Interviewer: The target is an SRPBCC family protein from Nitrososphaerota: MEPKFFHSGIVKKAVIIKAPMGKIWEKISKIAELSWLVGVKKTIFKSKTKQGVDTIRKITFDDGNIIEEHIVGWKKERYFSYIATSGLPLRAYHATISLKPLSKMTCQVTWQSYLNSEEMTKKQFSEFLHFMNSFYNDSLRNLKYSLEH

The starting minibinder is: LAEEVIEELEKLKKELEEAGDATEEIKELIEIMKETVEEVKDDPEKVELIALAAILSIKYEIKQARKRKKKQ

Predicted complex (target, then binder):
Amino acid sequence: MEPKFFHSGIVKKAVIIKAPMGKIWEKISKIAELSWLVGVKKTIFKSKTKQGVDTIRKITFDDGNIIEEHIVGWKKERYFSYIATSGLPLRAYHATISLKPLSKMTCQVTWQSYLNSEEMTKKQFSEFLHFMNSFYNDSLRNLKYSLEH
Amino acid sequence: LAEEVIEELEKLKKELEEAGDATEEIKELIEIMKETVEEVKDDPEKVELIALAAILSIKYEIKQARKRKKKQ
Repeated sequence: MEPKFFHSGIVKKAVIIKAPMGKIWEKISKIAELSWLVGVKKTIFKSKTKQGVDTIRKITFDDGNIIEEHIVGWKKERYFSYIATSGLPLRAYHATISLKPLSKMTCQVTWQSYLNSEEMTKKQFSEFLHFMNSFYNDSLRNLKYSLEH
Repeated sequence: LAEEVIEELEKLKKELEEAGDATEEIKELIEIMKETVEEVKDDPEKVELIALAAILSIKYEIKQARKRKKKQ
């Protein structure tokens, strides 16, 4: 039996989108309209608010997994940050989606998170990190496509 | 608790800079994390969750950066 530990990691992916920062923010700040995220079935708010700090969303994925996320940071046209409180094999997950304008018509979108796992093997954690990296990359590619076409 | 987490994040940012691996992007994200801790400072469970996620991950990155620097 492989030994199990708590593991820490960082996931970071970025994409350059040929769209103004304001149009990108308009899309990503609608945090329950997640057609660009891979495998999302539906998203609902558990809070009265639909944006900003203390907003709570519940994301249901096609495989039946449900993730609850709380917004903990919000700066219009700059970034928002969230934590996950359930639905991931993690004791802690903090993520930020941020915008960096490169020109009036071009913006870099970065999705970065810090993770600390539940008890698992090194192999299990590596597989989870690989999944998360692919999920970020594929979802950002979808976002780019939706905003450029 | 929030003040201690913010101080630790600032300390880790400086250590990452000394290790030679701190890009402007990483430094900006650490500042964002300090802002999120300040924003939720009255909720110790959220502060603790952010601390657990960020501090351990950044410490690991500092160790990896120091290993790369030694090989050079």

All structures and effects on binding here are computed rather than measured.

What do E25D and E28I, in the binder's second helix, do together?

Designer: They are predicted to stabilize the complex greatly, so this mutant becomes the template. The shorter D25 keeps the salt bridge to target K12 but loses the hydrogen bond to T110. Position 28 has no steady target contact before or after. These contacts don't explain the gain, and neither change can take the credit alone.

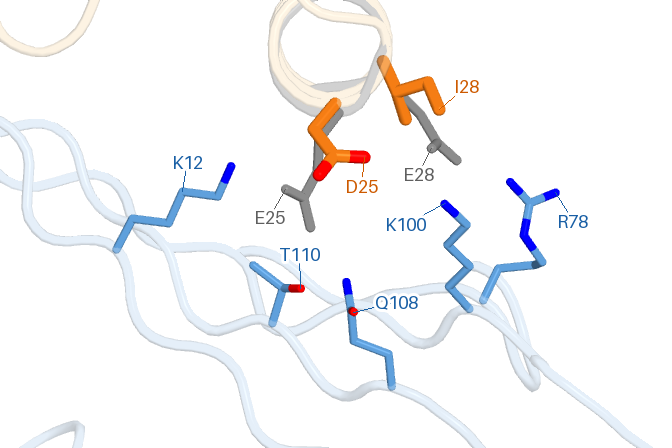
E25D and E28I near target K12, R78 and T110, with old side chains gray, new ones orange and target residues blue. Only one of the repeated predictions is pictured each time, with dashes for its possible hydrogen bonds; a bond that most other predictions lack is treated as absent in the text.

Interviewer: What about reverting with I28E and adding L52E in the third helix?

Designer: That pair is predicted to destabilize the complex badly. E28 gains a salt bridge to target R78, but E52 largely loses the leucine's packing against target R91, A92 and N116. Losing that nonpolar cover may outweigh the new charge pair.

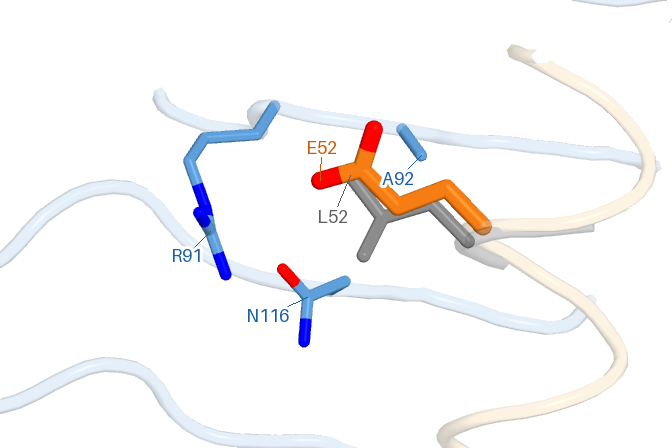
L52E beside target R91, A92 and N116.

Interviewer: And I32F alone, in the second helix?

Designer: A large destabilization is predicted. Phenylalanine lies against target Y79 and T96 just as isoleucine does, while binder A53 loses contact with target Y93. The bulkier ring may disturb how the helices sit.

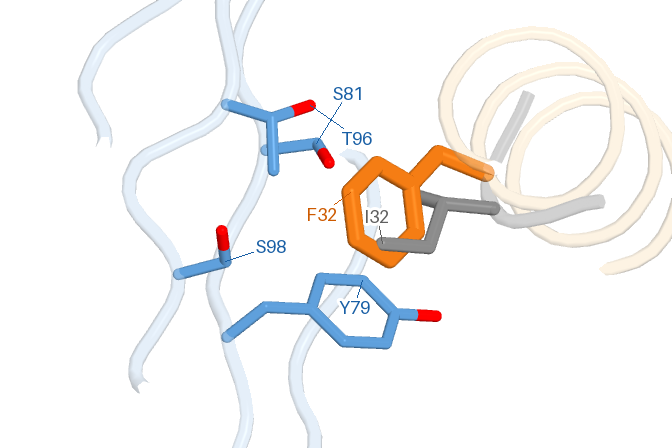
I32F with target Y79, S81, T96 and S98.

Interviewer: How does E35W with S57F fare, one change in each of those helices?

Designer: It is predicted to be strongly destabilizing, and no reliable binding arrangement emerges. In the template, E35 hydrogen-bonds to target Y79, and S57 to the target backbone at G9 and L115. A ring may not fit so near that backbone, though either change could be responsible.

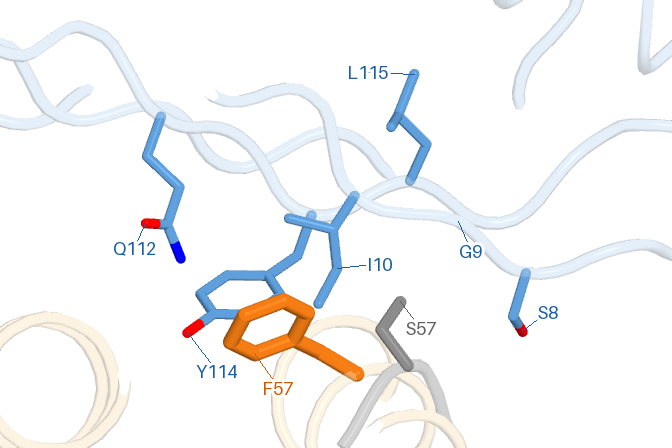
S57F laid onto the template's pose, near target G9, I10, Y114 and L115.

Interviewer: What happens with L56S, in the third helix?

Designer: The modelled complex is much less stable. Leucine only grazes target S8 and N116, whereas serine hydrogen-bonds to both, so the contacts don't account for the loss. Serine's weaker helix preference might contribute.

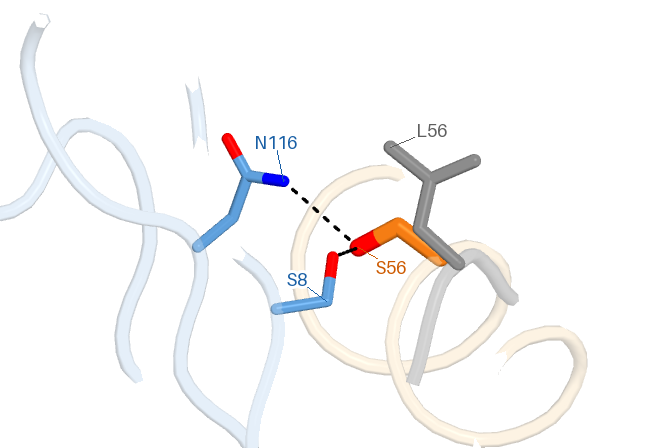
L56S next to target S8 and N116.

Interviewer: And D25N?

Designer: It is predicted to destabilize the complex sharply, leaving the binder's placement uncertain. Asparagine is about the size of aspartate but neutral, which suggests that the salt bridge to target K12 matters.

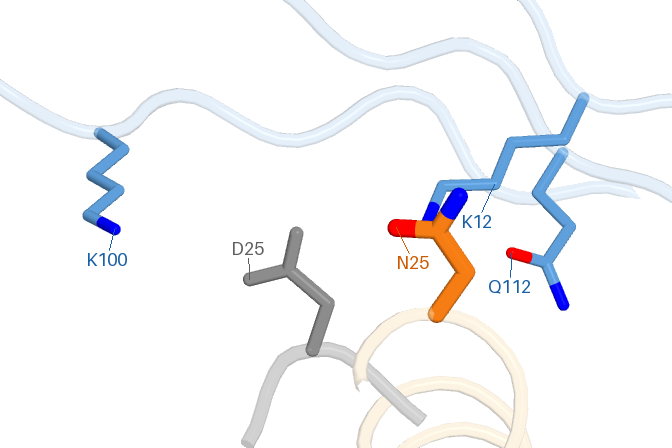
D25N laid onto the template's pose, near target K12, K100 and Q112.

Interviewer: What does T36N do, further along the second helix?

Designer: It is predicted to stabilize the complex substantially, and the template now carries it. Like threonine, asparagine rests against target V72 and hydrogen-bonds to H94, but it also bonds to Y79 and S81. Its amide can both donate and accept hydrogen bonds, which probably suits this polar patch on the target's strands.

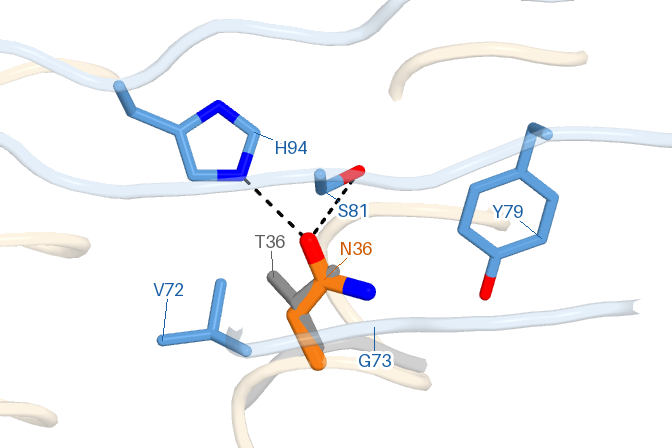
T36N among target V72, Y79, S81 and H94.

Interviewer: How about A53L with E61D, both in the third helix?

Designer: Together they are predicted to cause a major destabilization. L53 trades target Y114 for H94, and D61 hydrogen-bonds to target S8 and Y114. But the binder shifts: its I32, K46 and L49 lose packing, and its D43 nears the like-charged target D54. The larger leucine may force that move.

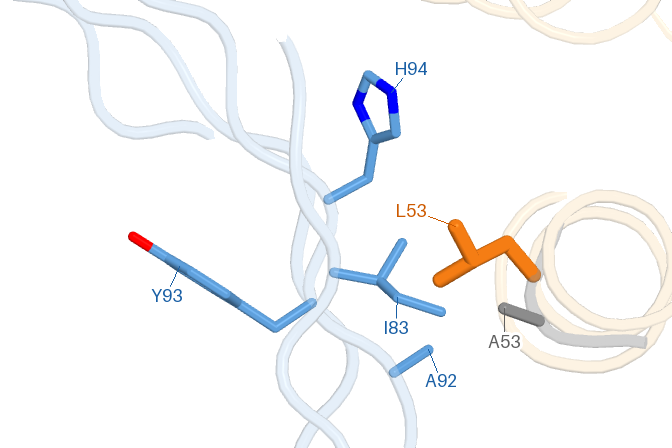
A53L near target A92, Y93 and H94, with the old binder laid onto the new pose.

Interviewer: What about D25F with A53K?

Designer: This mutant is predicted to destabilize the complex severely, with no dependable pose. Phenylalanine cannot form the salt bridge to target K12, and lysine puts a long, charged chain where alanine nestles against target A92, Y93 and Y114. Either could be enough.

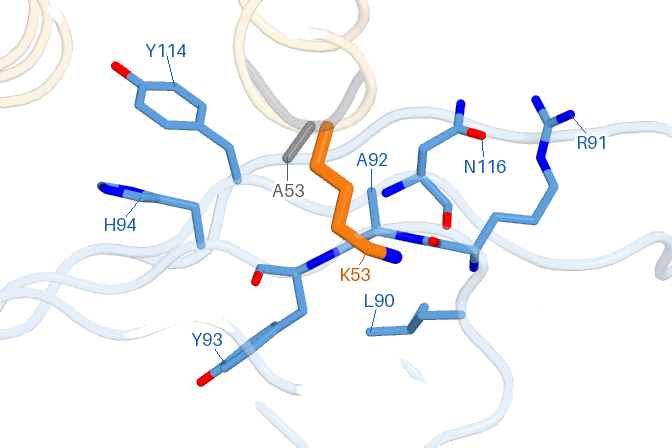
A53K laid onto the template's pose, near target A92, Y93, H94 and Y114.

Interviewer: And M33Q with the reversion N36T?

Designer: Predicted stability falls steeply, and the binder finds no convincing position. Threonine formed fewer hydrogen bonds at 36, but it did allow a defined pose in the earlier template. That suggests further harm from putting polar glutamine where methionine covers the rings of target H94 and Y114.

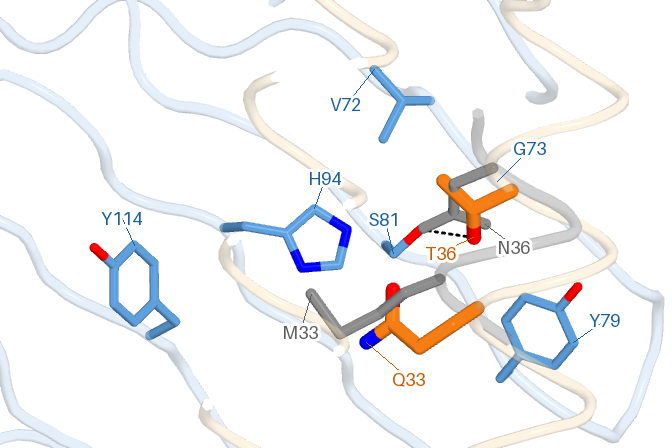
N36T and M33Q with target Y79, S81, H94 and Y114.

Interviewer: What does A53R do by itself?

Designer: It is predicted to be heavily destabilizing. Arginine leaves alanine's contacts behind and hydrogen-bonds to the backbone of target R91, bringing positive charges together. Binder L29, L49 and L52 also lose packing. With the leucine and lysine mutants, this suggests there is little room at 53.

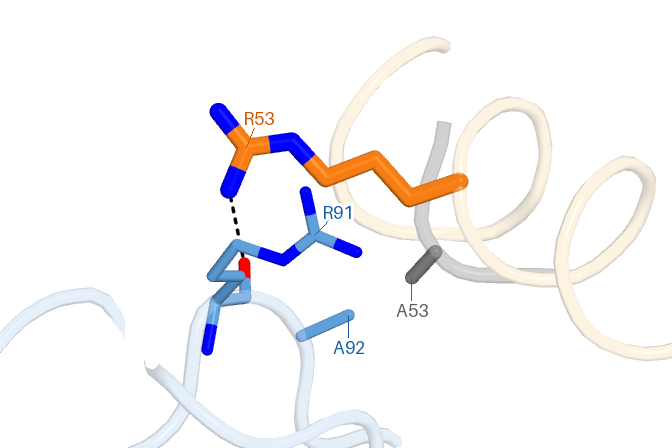
A53R beside target R91 and A92, with the old binder laid onto the new pose.

Interviewer: How do I32L and E39Q fare, both in the second helix?

Designer: The prediction is a much less stable complex. L32 keeps target Y79 but loses T96, while Q39 touches target V53 as glutamate does. Isoleucine's branching may fit better, but the effect of the lost charge can't be separated out.

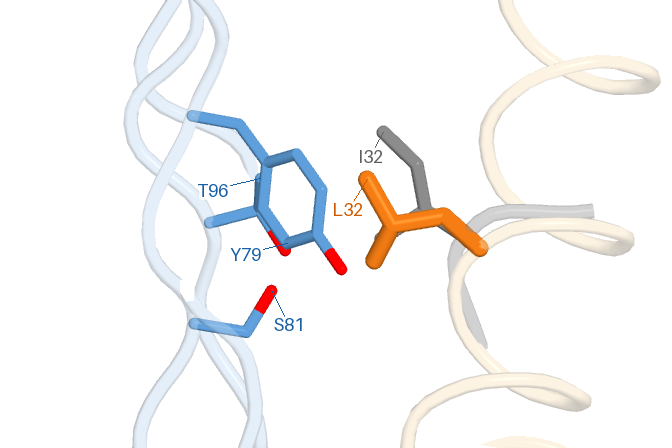
I32L with target Y79, S81 and T96.

Interviewer: And N36P?

Designer: Proline is predicted to destabilize the complex drastically, and no trustworthy arrangement remains. It cannot make asparagine's hydrogen bonds to target Y79, S81 and H94, and it probably distorts the helix.

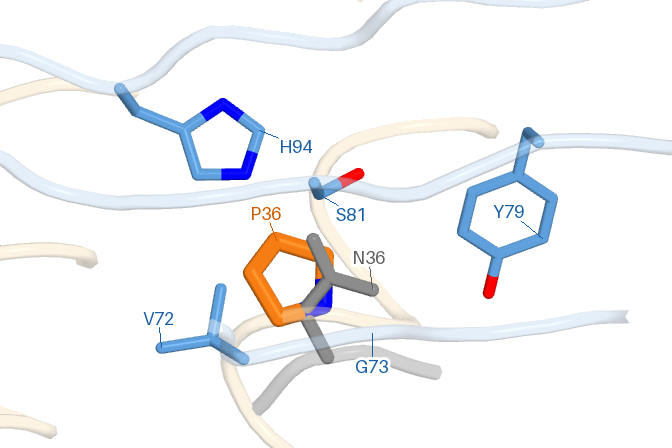
N36P laid onto the template's pose, near target V72, Y79, S81 and H94.

Interviewer: What about A53S with S57A?

Designer: They are predicted to destabilize the complex, though less severely. S53 keeps alanine's contacts with target A92, Y93 and Y114. A57 still touches target I10 but loses Y114 and the backbone hydrogen bonds. The cost could come from those losses or from burying a hydroxyl at 53.

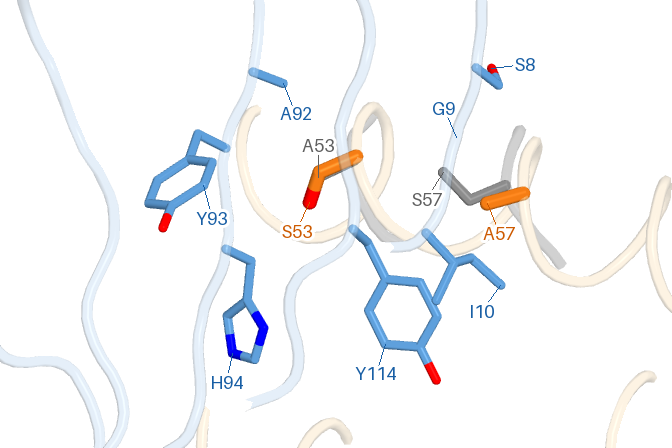
A53S and S57A with target G9, I10, A92, Y93 and Y114.

Interviewer: And D25E combined with N36D?

Designer: A large loss of stability is predicted. E25 hydrogen-bonds to target T110 but no longer pairs with K12. D36 keeps target V72, S81 and H94 but loses Y79. Shifting one charge and partly burying another could both hurt.

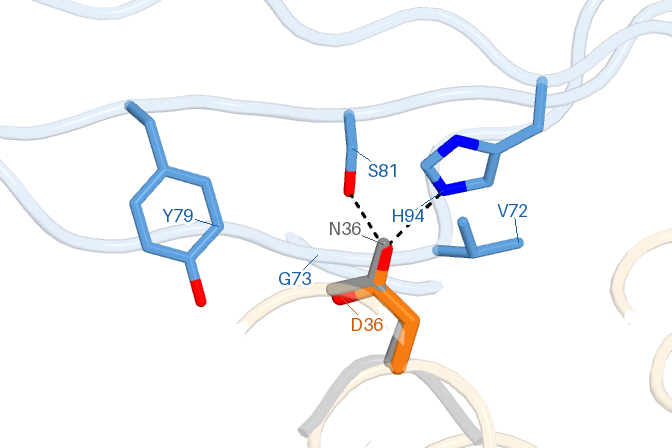
N36D among target V72, Y79, S81 and H94.

Interviewer: What happens with E35Y and N36F side by side?

Designer: They are predicted to destabilize the complex profoundly, leaving its arrangement unresolved. In the template, both positions hydrogen-bond to target Y79. Adjacent rings probably crowd that patch, and phenylalanine has no polar group to offer target S81 or H94.

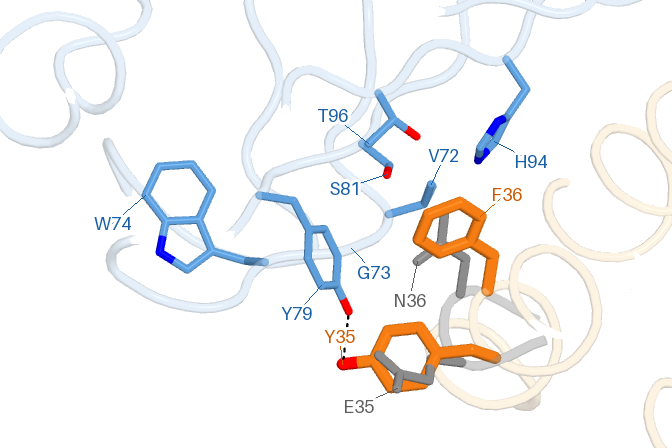
N36F and E35Y with target V72, W74, Y79, S81 and H94.

Interviewer: How about I50V with S57G, in the third helix?

Designer: This pair is predicted to stabilize the complex, and it becomes the template. V50 keeps target V72 but releases H94. G57 gives up serine's backbone hydrogen bonds and only brushes target Y114, so those bonds appear dispensable. Binder A53, L56 and Y60 now meet target H94, N116 and S8, respectively, while binder L49, L52 and A53 shed some other contacts. Smaller residues may let the helix settle differently, though neither change is isolated.

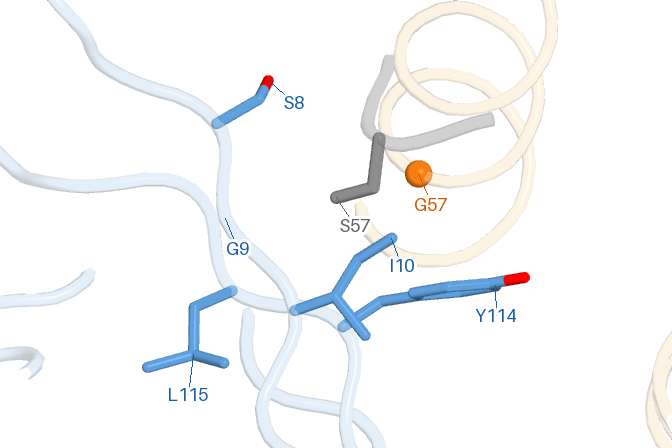
S57G near target G9, I10, Y114 and L115.

Interviewer: And E61V, further along that helix?

Designer: It is predicted to be highly destabilizing. Valine keeps target I10 but loses glutamate's packing and hydrogen bond with Y114, presumably being too short and nonpolar. A new salt bridge between binder E35 and target K75 doesn't make up for it.

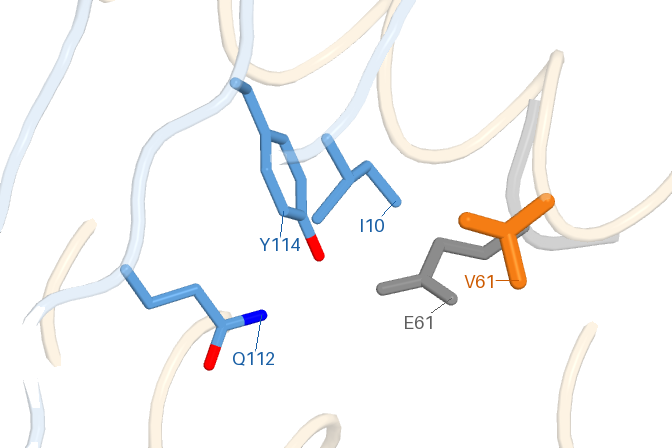
E61V with target I10, Q112 and Y114.

Interviewer: What do L56M and Y60H do, in the same helix?

Designer: Predicted stability is essentially unchanged, so the template stays. M56 only skims target S8 and N116, while binder L52 picks up N116. H60 lies against target S8 and I10 as tyrosine does, suggesting that either ring serves.

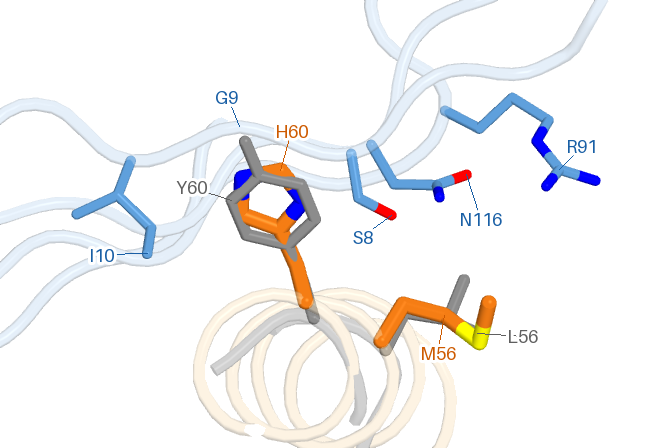
Y60H and L56M with target S8, I10 and N116.

Interviewer: Which design is best overall?

Designer: The one carrying E25D, E28I, T36N, I50V and S57G, which is predicted to form a far more stable complex than the starting design, with a confidently modelled interface: LAEEVIEELEKLKKELEEAGDATEDIKILIEIMKENVEEVKDDPEKVELVALAAILGIKYEIKQARKRKKKQ

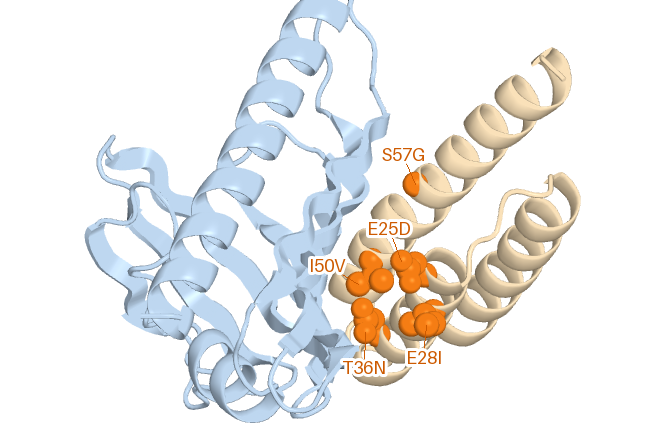
The final complex, with the target pale blue, the binder pale orange and side chains that differ from the start as orange spheres.

Interviewer: What does this target want from a binder?

Designer: The predictions favor two helices lying across its strands, held by well-placed polar groups: D25 paired with target K12, N36 hydrogen-bonded to target S81 and H94, and E61 bonded to target Y114. Binder E35 and K46 also meet target Y79 and D54, respectively.

Around these, they favor nonpolar packing: I32 on target Y79, M33 on target H94 and Y114, V50 on target V72, and L52 on target R91 and A92. Leucine or methionine seems to suit 56, and a ring 60. Small residues are favored where the third helix lies close, with alanine at 53 and, alongside V50, glycine at 57.

They argue against removing the charge at 25 or 61, adding bulk at 32, 53 or 57, and replacing asparagine at 36. Trading packing for polar contacts also looks risky, since several mutants gain a hydrogen bond or salt bridge and are still predicted to destabilize the complex.